# An antibody Fv on the helical face of ParE

The target is ParE, a plasmid stabilization protein from Prosthecobacter; ParE proteins are best known as the toxin halves of bacterial toxin–antitoxin pairs. The binder is an antibody Fv, a VH and a VL domain that together cover a face built mainly from two helices, with the start of the target chain close by. This face mixes greasy residues with charged ones: the first helix offers mostly acids, while the second also carries arginines.

Target sequence: MNEFSQHPEVENEIEEIVIYLEGTGLWNADRFIERFRESLRGILQNPKSCHFVHESYRRSNLKQFPYAIIYRERKDDVHVIAVMHTKRHPDYWKTRIQDDHE

Starting VH and VL: VH: EVQLVESGGGLVKPGGSLRLSCAASGFNFEDYSMHWVRQAPGKGLEWVSSIDAELDVTYYADSVKGRFTISRDNSGNSLFLQMNSLRVEDTAVYYCARDGTRPSDYYLGLYLVNWGQGTLVTVSS VL: QSVLTQTPSASGTPGQRVTISCSGSRSKLRFYYVYWFQQFPGAAPQLLIYRDNNRPSGVPARFSGSKSDTSASLAISGLRSEDEAHYYCAALKLWGPIWVFGGGTKVTVL

Backbone model:
């Protein structure tokens, strides 16, 4: 699996996390970005490695941070539908499913 | 000494195909992410494609997705770019490039440090 | 495809300070690492500045980079005739593998 796409809200979610972490300590945003990139690379290499959480969507938890990547494998790519805090309501992203299938 | 030597450029008609090669020496090839960057005559630089070290995850610019394929042969110390369905706007000098450190290390972002001399691809009817 | 806008040219006499600017289409450069490349005629680009303001080994201290939320700058202090070249900014999103290059700035030494 060599290609990646994302729901439009994912950009805003990552930006909000980075801004928040910049306020918590000098290195926290940099570390989050590194863990996020590592998780994304792992998903692209082996999209089936993580458990399903709803229908065809899987969840990858970041190491050392309480955030998760919600994604699914499509025919020609891996689609990230959300990046969210692990304590956020499990249904937080599910309204986006309509957008992904269209 | 790190050396990158591109080859395989030439003249091709629109719709045609070419395969570019980049021969690498002076470093442990499999440990480094590799890239293709192109430059149309008289124009600026445009990133084309990247391939990760060790995991072989590939990335493409939107302008080439579905037409170009990056690959590597670690035993042969070679990077490749298969270019299909070529268009006039693909005319450029194609450079291969290497990151300056291994991806696992502390200096995240020392990228695109070593470049080859480039190989010219001309797409013209 | 994102576009970075660079000033198209800059000039100075030997010893002067020249500044080159690079801006994105939105005020979001805080979410990108900015890189600068030097290219002499007929040659491949060479990395000059990485991650906003860092110099690789061998790059003179008279080259310096800076970045704000909306723009990035390359400064060349003590301009020398050998600095006559094209200079490109590039941006790499902090969490993505995608590069965007600016259109380049030709620096002329008068």
């Amino acid at each position: 699996m060599n290609e990646f796409s994302q729901h439009p809200e994912v950009e805003n979610e990552i930006e909000e996390i980075v801004i928040y972490l910049e306020g918590t300590g000098l290195w926290n945003a940099d570390r989050f970005i590194e863990r996020f990139r590592e998780s994304l690379r792992g998903i692209l290499q082996n999209p089936k490695s993580c458990h399903f959480v709803h229908e065809s969507y899987r969840r990858s938890n970041l190491k050392q941070f309480p955030y998760a990547i919600i994604y699914r494998e499509r025919k020609d790519d891996v689609h990230v539908i959300a990046v969210m805090h692990t304590k956020r309501h499990p249904d937080y992203w599910k309204t986006r499913i309509q957008d992904d299938h269209e | 000494e790190v050396q990158l030597v591109e080859s395989g450029g030439g003249l091709v008609k629109p719709g045609g195909s070419l395969r570019l090669s980049c021969a690498a020496s002076g470093f442990n090839f499999e440990d480094y992410s590799m890239h293709w960057v192109r430059q149309a005559p008289g124009k600026g630089l445009e990133w084309v494609s990247s391939i990760d070290a060790e995991l072989d995850v590939t990335y493409y610019a939107d302008s080439v997705k579905g037409r170009f394929t990056i690959s590597r042969d670690n035993s042969g110390n070679s990077l490749f770019l298969q270019m299909n369905s070529l268009r006039v706007e693909d005319t450029a000098v194609y450079y291969c490039a290497r990151d300056g450190t291994r991806p696992s290390d502390y200096y995240l972002g020392l990228y695109l440090v070593n470049w080859g001399q480039g190989t010219l691809v001309t797409v013209s009817s | 495809q994102s576009v970075l806008t660079q000033t198209p040219s800059a000039s100075g006499t030997p010893g002067q300070r020249v500044t080159i600017s690079c801006s994105g289409s939105r005020s979001k450069l805080r979410f990108y690492y900015v890189y600068w490349f030097q290219q002499f005629p007929g040659a491949a680009p060479q990395l000059l500045i990485y991650r906003d303001n860092n110099r690789p080994s061998g790059v003179p201290a008279r080259f310096s980079g800076s970045k704000s939320d909306t723009s990035a700058s390359l400064a060349i202090s003590g301009l020398r005739s050998e600095d006559e070249a094209h200079y490109y900014c590039a941006a790499l999103k902090l969490w993505g593998p995608i590069w965007v290059f600016g259109g380049g700035t030709k620096v002329t030494v008068l």

Binder residues carry the prefix H: or L:, and residues without a prefix belong to the target. Numbering runs sequentially along each chain, so it does not follow the usual antibody schemes.

In the starting design, the heavy chain works along the second helix. H:D52 forms a salt bridge with R41, H:L55 packs against R41 and Q45, H:V57 rests on L44, and H:Y111 hydrogen-bonds to R37. The light chain takes the first helix: L:K28 and L:R30 pair with E15 and E22, L:F31 covers E15, V18 and I19, and L:K93 pairs with E11. L:W95 sits between the helices, against E11, I14, E15 and F36, beside L:L94 on I33.

Everything reported here, structures and effects alike, comes from computed models judged at the interface, not from measurement. Each variant is compared with the parent, the best design so far, and replaces it only if predicted to be better.

## CDR-L1 and CDR-H2 over the helices

The first variant is L:R30K, in CDR-L1. In the parent, L:R30 holds a salt bridge with E22 on the first helix. The substitution is predicted to be harmful, and the parent stays. L:K30 makes no steady contact with the target, and H:V57 also loses L44. Both side chains are positive, so charge alone cannot explain the result; arginine's larger charged group may simply hold the glutamate better.

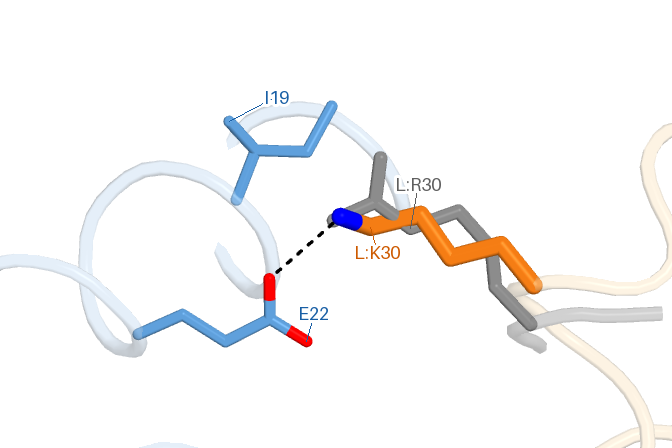
Close-up of L:R30K near target residues I19 and E22, with the old side chain in gray, the new one in orange and the target's residues in blue. Throughout, dashed lines are the polar contacts of just the one model drawn; the discussion ignores those that don't recur across predictions.

Next comes H:L55Q in CDR-H2, where the leucine lies against R41 and Q45 of the second helix. This variant is predicted to weaken binding severely, and the parent is kept. The model no longer settles on a reliable placement, so there are no new contacts to read. A likely reason is that glutamine, being polar, is a poor substitute for leucine's greasy packing.

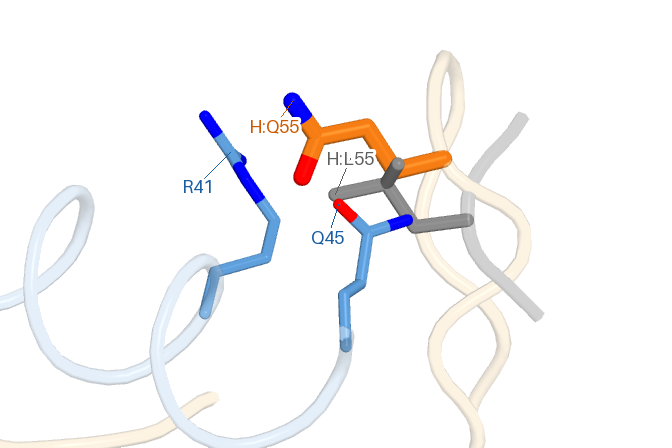
Close-up of H:L55Q near target residues R41 and Q45.

H:T58L changes another CDR-H2 residue, a threonine that only grazes N2 near the start of the target chain. It is predicted to be harmful and is not carried forward. H:L58 finds no steady contact, and the whole binder shifts. The heavy chain gains a salt bridge from H:K65 to E3 and packing of H:Y107 on W27 and R31, but L:K93 loses E11 entirely and L:W95 loses E15. The weaker light-chain grip on the first helix may outweigh the gains.

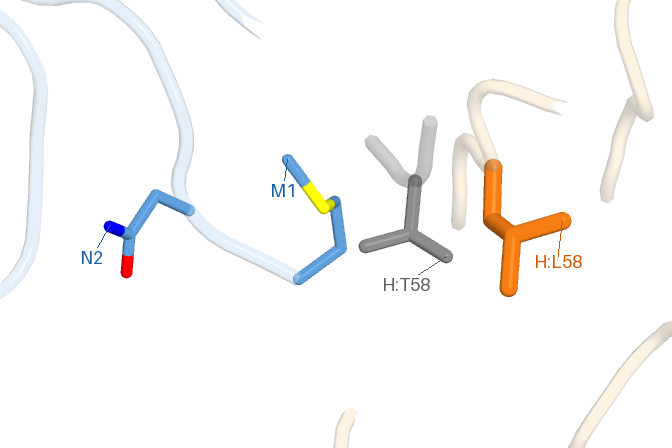
Close-up of H:T58L near target residues M1 and N2.

H:E54F replaces an acid in CDR-H2 that has no steady target contact. The variant is predicted to strengthen binding greatly, and it becomes the new parent. H:F54 packs on R37, E38 and R41, and its backbone hydrogen-bonds to R41. A flat aromatic ring probably suits the arginines' side chains well. The pose also shifts, however, so the ring may not deserve all the credit: H:I51 reaches M1, H:D52 pairs with R37, and the backbone of H:L55 bonds to N2, while H:L55 leaves Q45, H:V57 leaves L44 and L:L94 leaves I33.

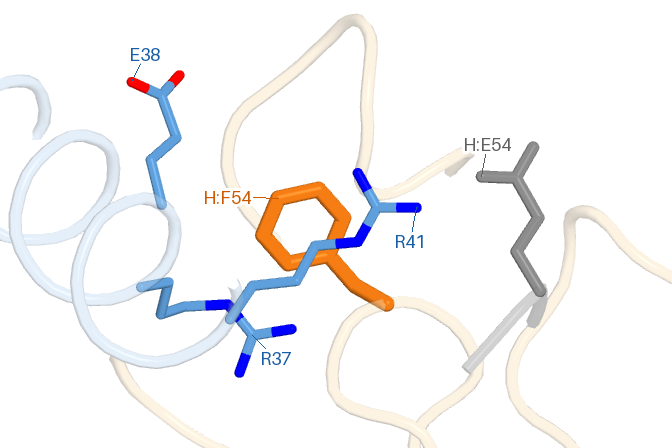
Close-up of H:E54F near target residues R37, E38 and R41, with the old binder laid onto the new pose.

In this new parent, H:D56 packs on M1 and shares a backbone-to-backbone hydrogen bond with N2. The variant H:D56S is predicted to be strongly harmful, so the parent remains. H:S56 only brushes N2, and the pose moves again. H:L55 regains Q45, H:V57 regains L44 and H:Y60 touches E3, but H:I51 loses M1, H:D52 loses its R37 salt bridge and H:F54 no longer packs on R37. The damage probably lies in this wider loss of contacts around R37 and the chain start.

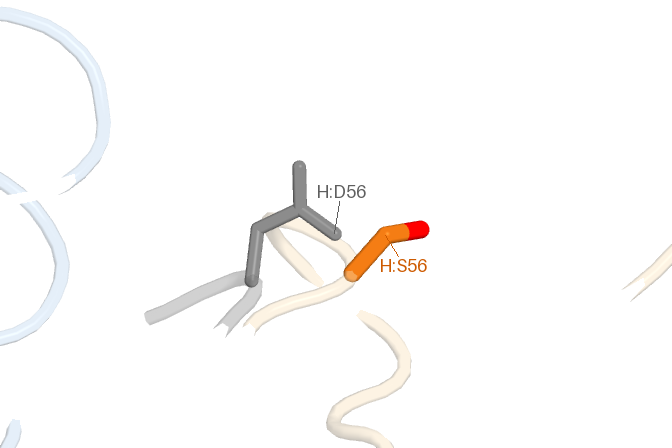
Close-up of H:D56S with the old binder laid onto the new pose; no target residue is close enough to be drawn.

## CDR-L3 and the start of the target chain

L:W95D removes the large aromatic side chain that packs on E11, I14, E15 and I33, between the two helices. The variant is predicted to be severely harmful, and the parent stands. No trustworthy placement emerges. Aspartate is small and negative, so it can neither fill the tryptophan's space nor sit comfortably beside two glutamates, which is a reasonable explanation for the collapse.

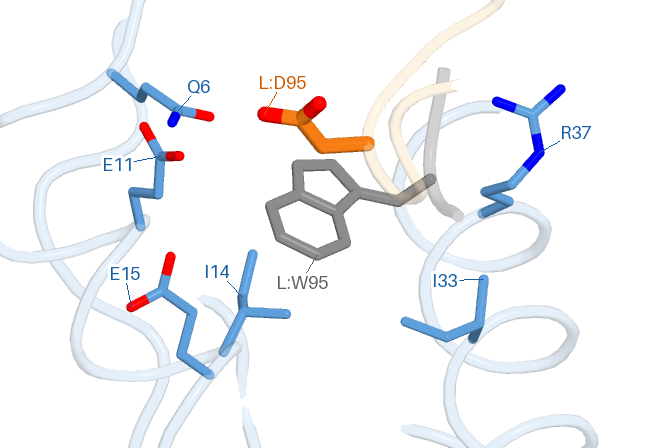
Close-up of L:W95D, laid onto the earlier design's pose, near target residues Q6, E11, I14, E15, I33 and R37.

H:V57M tests the CDR-H2 valine, which in the current pose packs on N2 and F4. Predicted binding is far weaker, and the valine stays. Again the model gives no dependable arrangement. Methionine is also greasy but longer, so a tight fit around the valine is a plausible cause, though the contacts cannot confirm it.

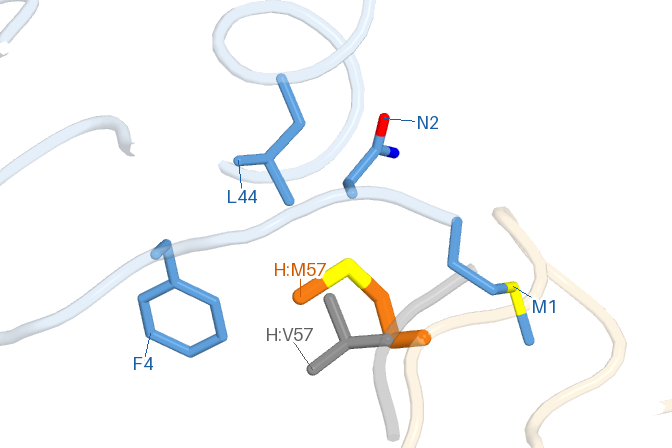
Close-up of H:V57M, laid onto the earlier design's pose, near target residues M1, N2, F4 and L44.

H:T58L now returns in the new parent, where H:T58 packs on M1. This time the substitution is predicted to be harmless, with no gain that would displace the parent. H:L58 packs on M1 just as the threonine does. Methionine accepts either side chain, which may be why the swap matters so little in this pose.

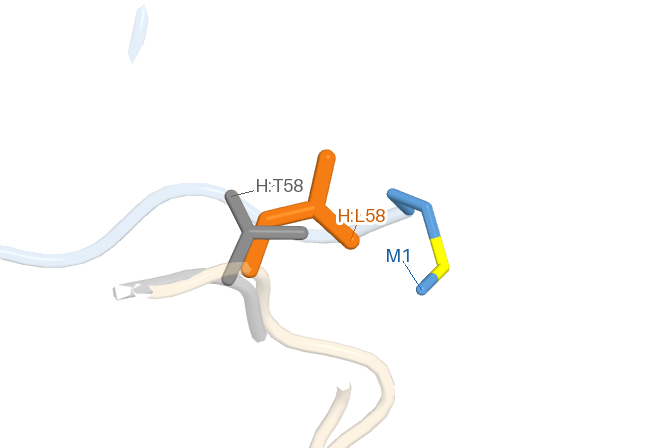
Close-up of H:T58L near target residue M1.

L:G96K adds a long, positively charged side chain beside L:W95, where the glycine only grazes R37. It is predicted to be helpful, and L:K96 joins H:F54 in the new parent. The lysine hydrogen-bonds to Q6. Elsewhere, H:Y106 now packs on R37, H:L108 on W27 and L:W95 on F4. Lysine supplies reach that glycine lacks, but the benefit may be shared with these surrounding contacts.

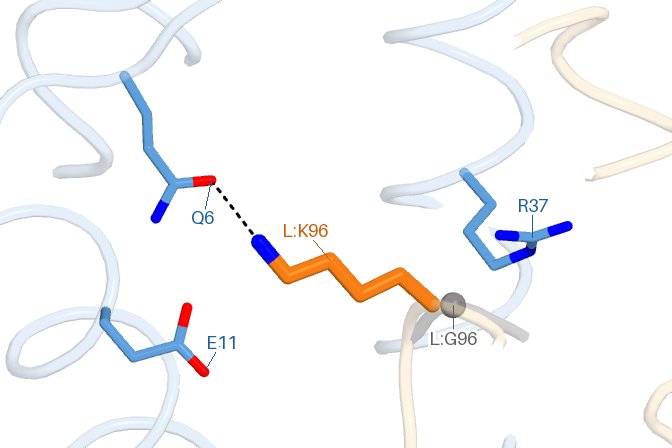
Close-up of L:G96K near target residues Q6, E11 and R37.

## CDR-H3 beside CDR-H2

H:L108R alters the CDR-H3 leucine that packs on W27, a loop residue. The effect is predicted to be neutral, and the parent is retained. H:R108 makes no steady target contact, so the leucine's packing on W27 seems to contribute little.

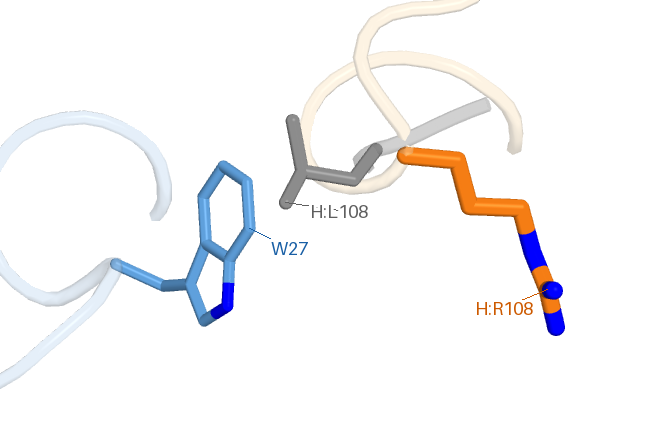
Close-up of H:L108R near target residue W27.

H:D56T revisits the CDR-H2 aspartate, still packed on M1 and bonded backbone to backbone with N2. The variant is predicted to weaken binding, and H:D56 is kept. H:T56 barely reaches N2, and both of the old contacts are gone. Losing the backbone bond is a likely part of the cost.

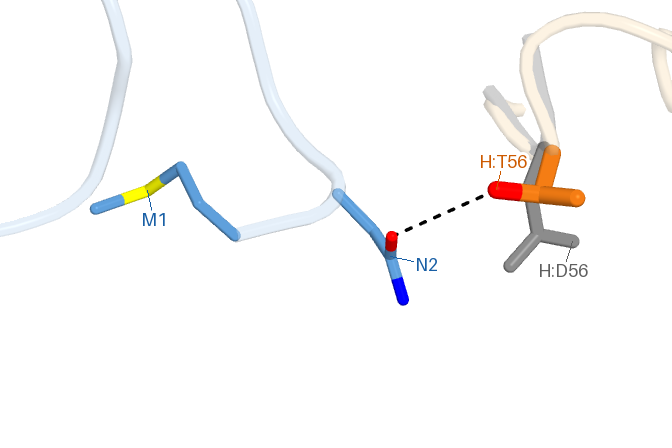
Close-up of H:D56T near target residues M1 and N2.

H:Y106P replaces the CDR-H3 tyrosine that packs on R37. Predicted binding is essentially unchanged, so the parent continues. H:P106 has no steady contact, and L:K96 also loses its hydrogen bond to Q6. Neither interaction appears essential in this setting.

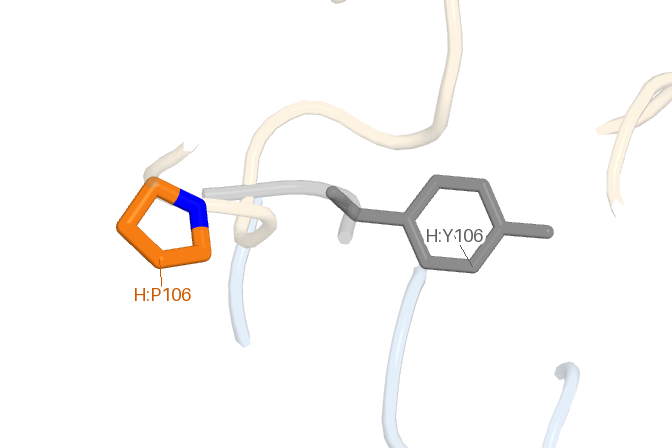
Close-up of H:Y106P with the old binder laid onto the new pose; no target residue is close enough to be drawn.

H:Y59V trims a CDR-H2 tyrosine that scarcely meets F4. It is predicted to be harmful, and the tyrosine stays. H:V59 has no steady contact. H:R72 gains M1, H:Y107 gains E34 and L:K96 forms a salt bridge with E11, but H:L108 loses W27, and L:W95 loses both F4 and its backbone hydrogen bond to R37. The smaller side chain may support the surrounding loop less well, but the mix of gains and losses leaves the cause uncertain.

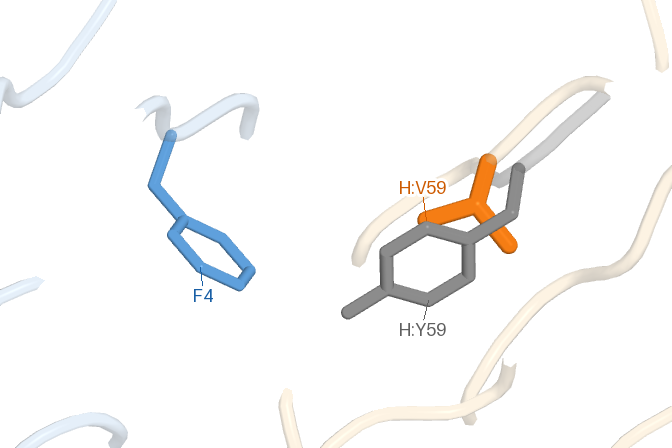
Close-up of H:Y59V near target residue F4.

## CDR-L1 and the outer loops

L:F31A cuts back the CDR-L1 phenylalanine that packs on E15 and I19 of the first helix. The substitution is predicted to be harmless, and the parent does not change. L:A31 still touches E15, though I19 is lost. L:Y32 gains a hydrogen bond to E15 and H:Y59 packs on F4, while H:L108 leaves W27. The new bond from the neighboring tyrosine may offset the missing ring.

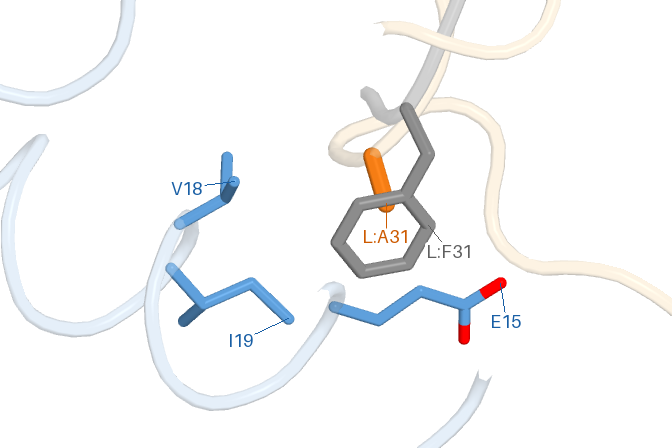
Close-up of L:F31A near target residues E15, V18 and I19.

H:Y107P changes a CDR-H3 tyrosine with no steady target contact. Binding is predicted to stay about the same, and the parent is kept. H:P107 does pack on D30 and E34, yet this brings no predicted benefit, perhaps because a small greasy residue gains little from two acids.

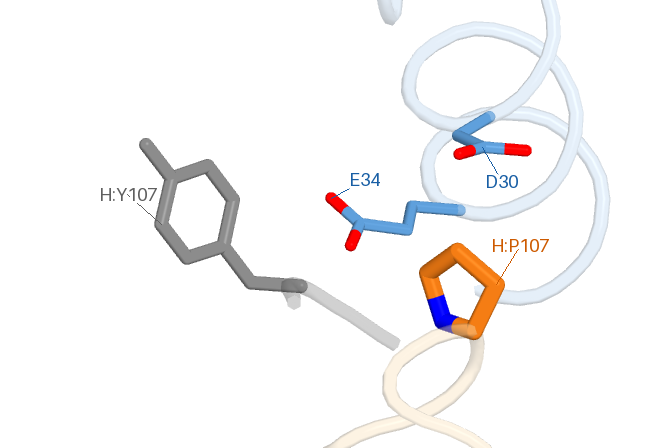
Close-up of H:Y107P near target residues D30 and E34, with the old binder laid onto the new pose.

H:D56S is tried again, now with L:K96 present; H:D56 still packs on M1 and bonds backbone to backbone with N2. Here the serine is predicted to be tolerated, without improving on the parent. H:S56 loses M1 but keeps the backbone bond to N2, and H:L108 leaves W27. Keeping that bond may be what separates this result from the two earlier ones at this position.

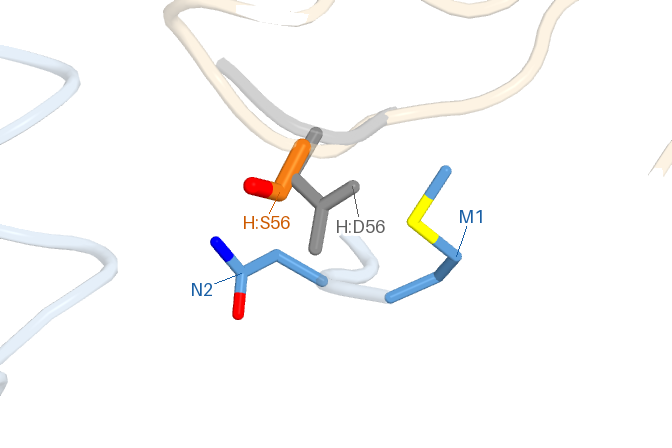
Close-up of H:D56S near target residues M1 and N2.

L:F31Y keeps an aromatic ring against E15 and I19 and adds a hydroxyl. The predicted effect is neutral, and phenylalanine remains in the parent. L:Y31 packs on the same two residues. H:Y107 gains D30, while H:L108 loses W27 and L:W95 loses Q6. With the ring's contacts preserved, a small effect is unsurprising.

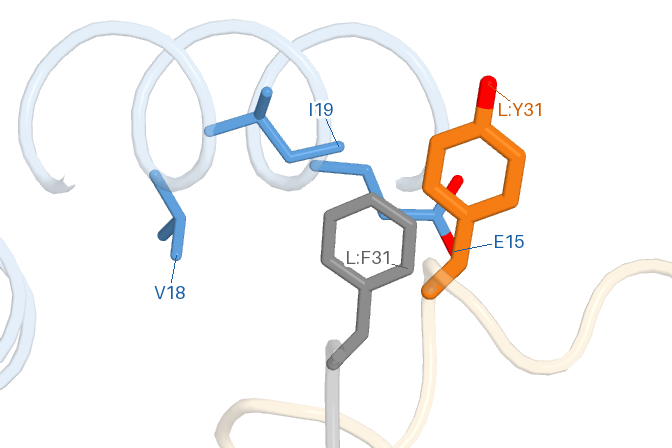
Close-up of L:F31Y near target residues E15, V18 and I19.

H:Y106T puts a small polar residue where the CDR-H3 tyrosine packs on R37. It too is predicted to make no real difference, and the parent stands. H:T106 only skims E34, while H:L108 loses W27 and L:W95 loses F4. As with proline here, giving up the tyrosine's contact with R37 carries no clear predicted penalty.

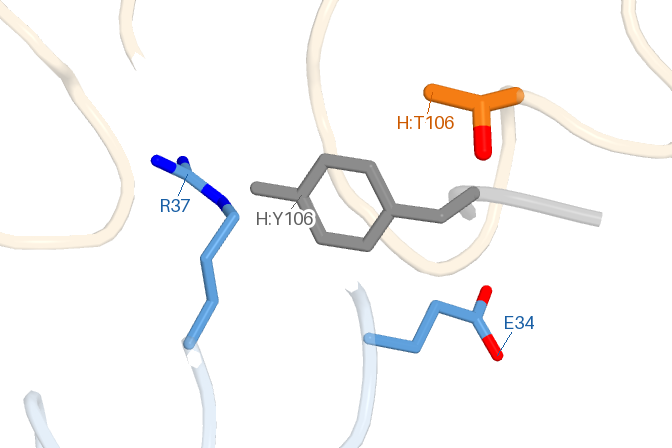
Close-up of H:Y106T near target residues E34 and R37.

## The assembled interface

The overall best design carries H:E54F + L:G96K and is predicted to bind far better than the starting design.

Final VH and VL: VH: EVQLVESGGGLVKPGGSLRLSCAASGFNFEDYSMHWVRQAPGKGLEWVSSIDAFLDVTYYADSVKGRFTISRDNSGNSLFLQMNSLRVEDTAVYYCARDGTRPSDYYLGLYLVNWGQGTLVTVSS VL: QSVLTQTPSASGTPGQRVTISCSGSRSKLRFYYVYWFQQFPGAAPQLLIYRDNNRPSGVPARFSGSKSDTSASLAISGLRSEDEAHYYCAALKLWKPIWVFGGGTKVTVL

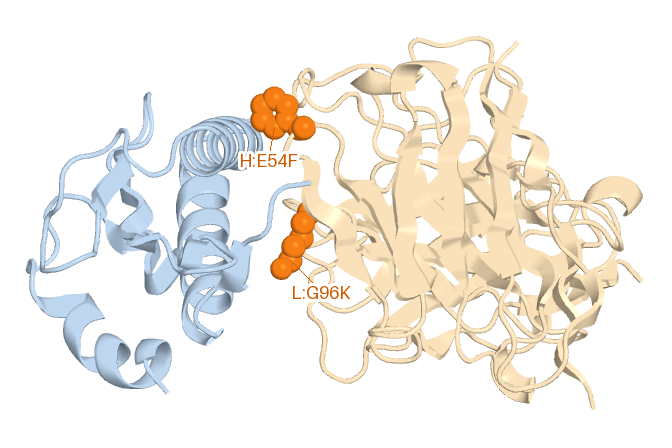
The whole final complex, with the target in pale blue, the binder in pale orange and the side chains that differ from the start shown as orange spheres.

## What this target wants from a binder

The predictions favor a heavy chain that lays CDR-H2 across the second helix and the start of the target chain. At H:54, a large aromatic side chain against R37, E38 and R41 is favored over an acid, although the accompanying shift in pose shares the credit. H:55 should stay greasy: leucine covers R37, L40, R41 and L44 in the final model, and polar glutamine is predicted to fail badly. H:57 favors compact valine near N2 and F4 over longer methionine. H:59 favors tyrosine over valine, for reasons the contacts leave unclear.

At H:56, the backbone bond to N2 looks more important than the aspartate itself. Substitutions that lose it are predicted to be harmful, while serine is tolerated when the bond survives. H:58 also depends on the pose: leucine is harmful in the starting arrangement and harmless once the residue rests on M1.

On the light chain, L:95 needs a broad aromatic side chain to fill the space between the helices, and an acid there should be avoided. L:96 favors a long, basic side chain over glycine, though its hydrogen bond to Q6 can be lost without clear harm. L:30 favors arginine over lysine, but that was tested only in the starting pose; in the final model the arginine packs on I19 instead of pairing with E22. L:31 accepts phenylalanine, tyrosine or alanine.

The tested CDR-H3 positions, H:106, H:107 and H:108, look permissive, so contacts there with R37, W27, D30 or E34 are weak guides to improvement. Several charged pairs remain in the final model, H:D52 with R37, L:R51 with D30 and L:K93 with E11. They match the target's charges sensibly, but no variant changes those binder residues, so their importance remains open.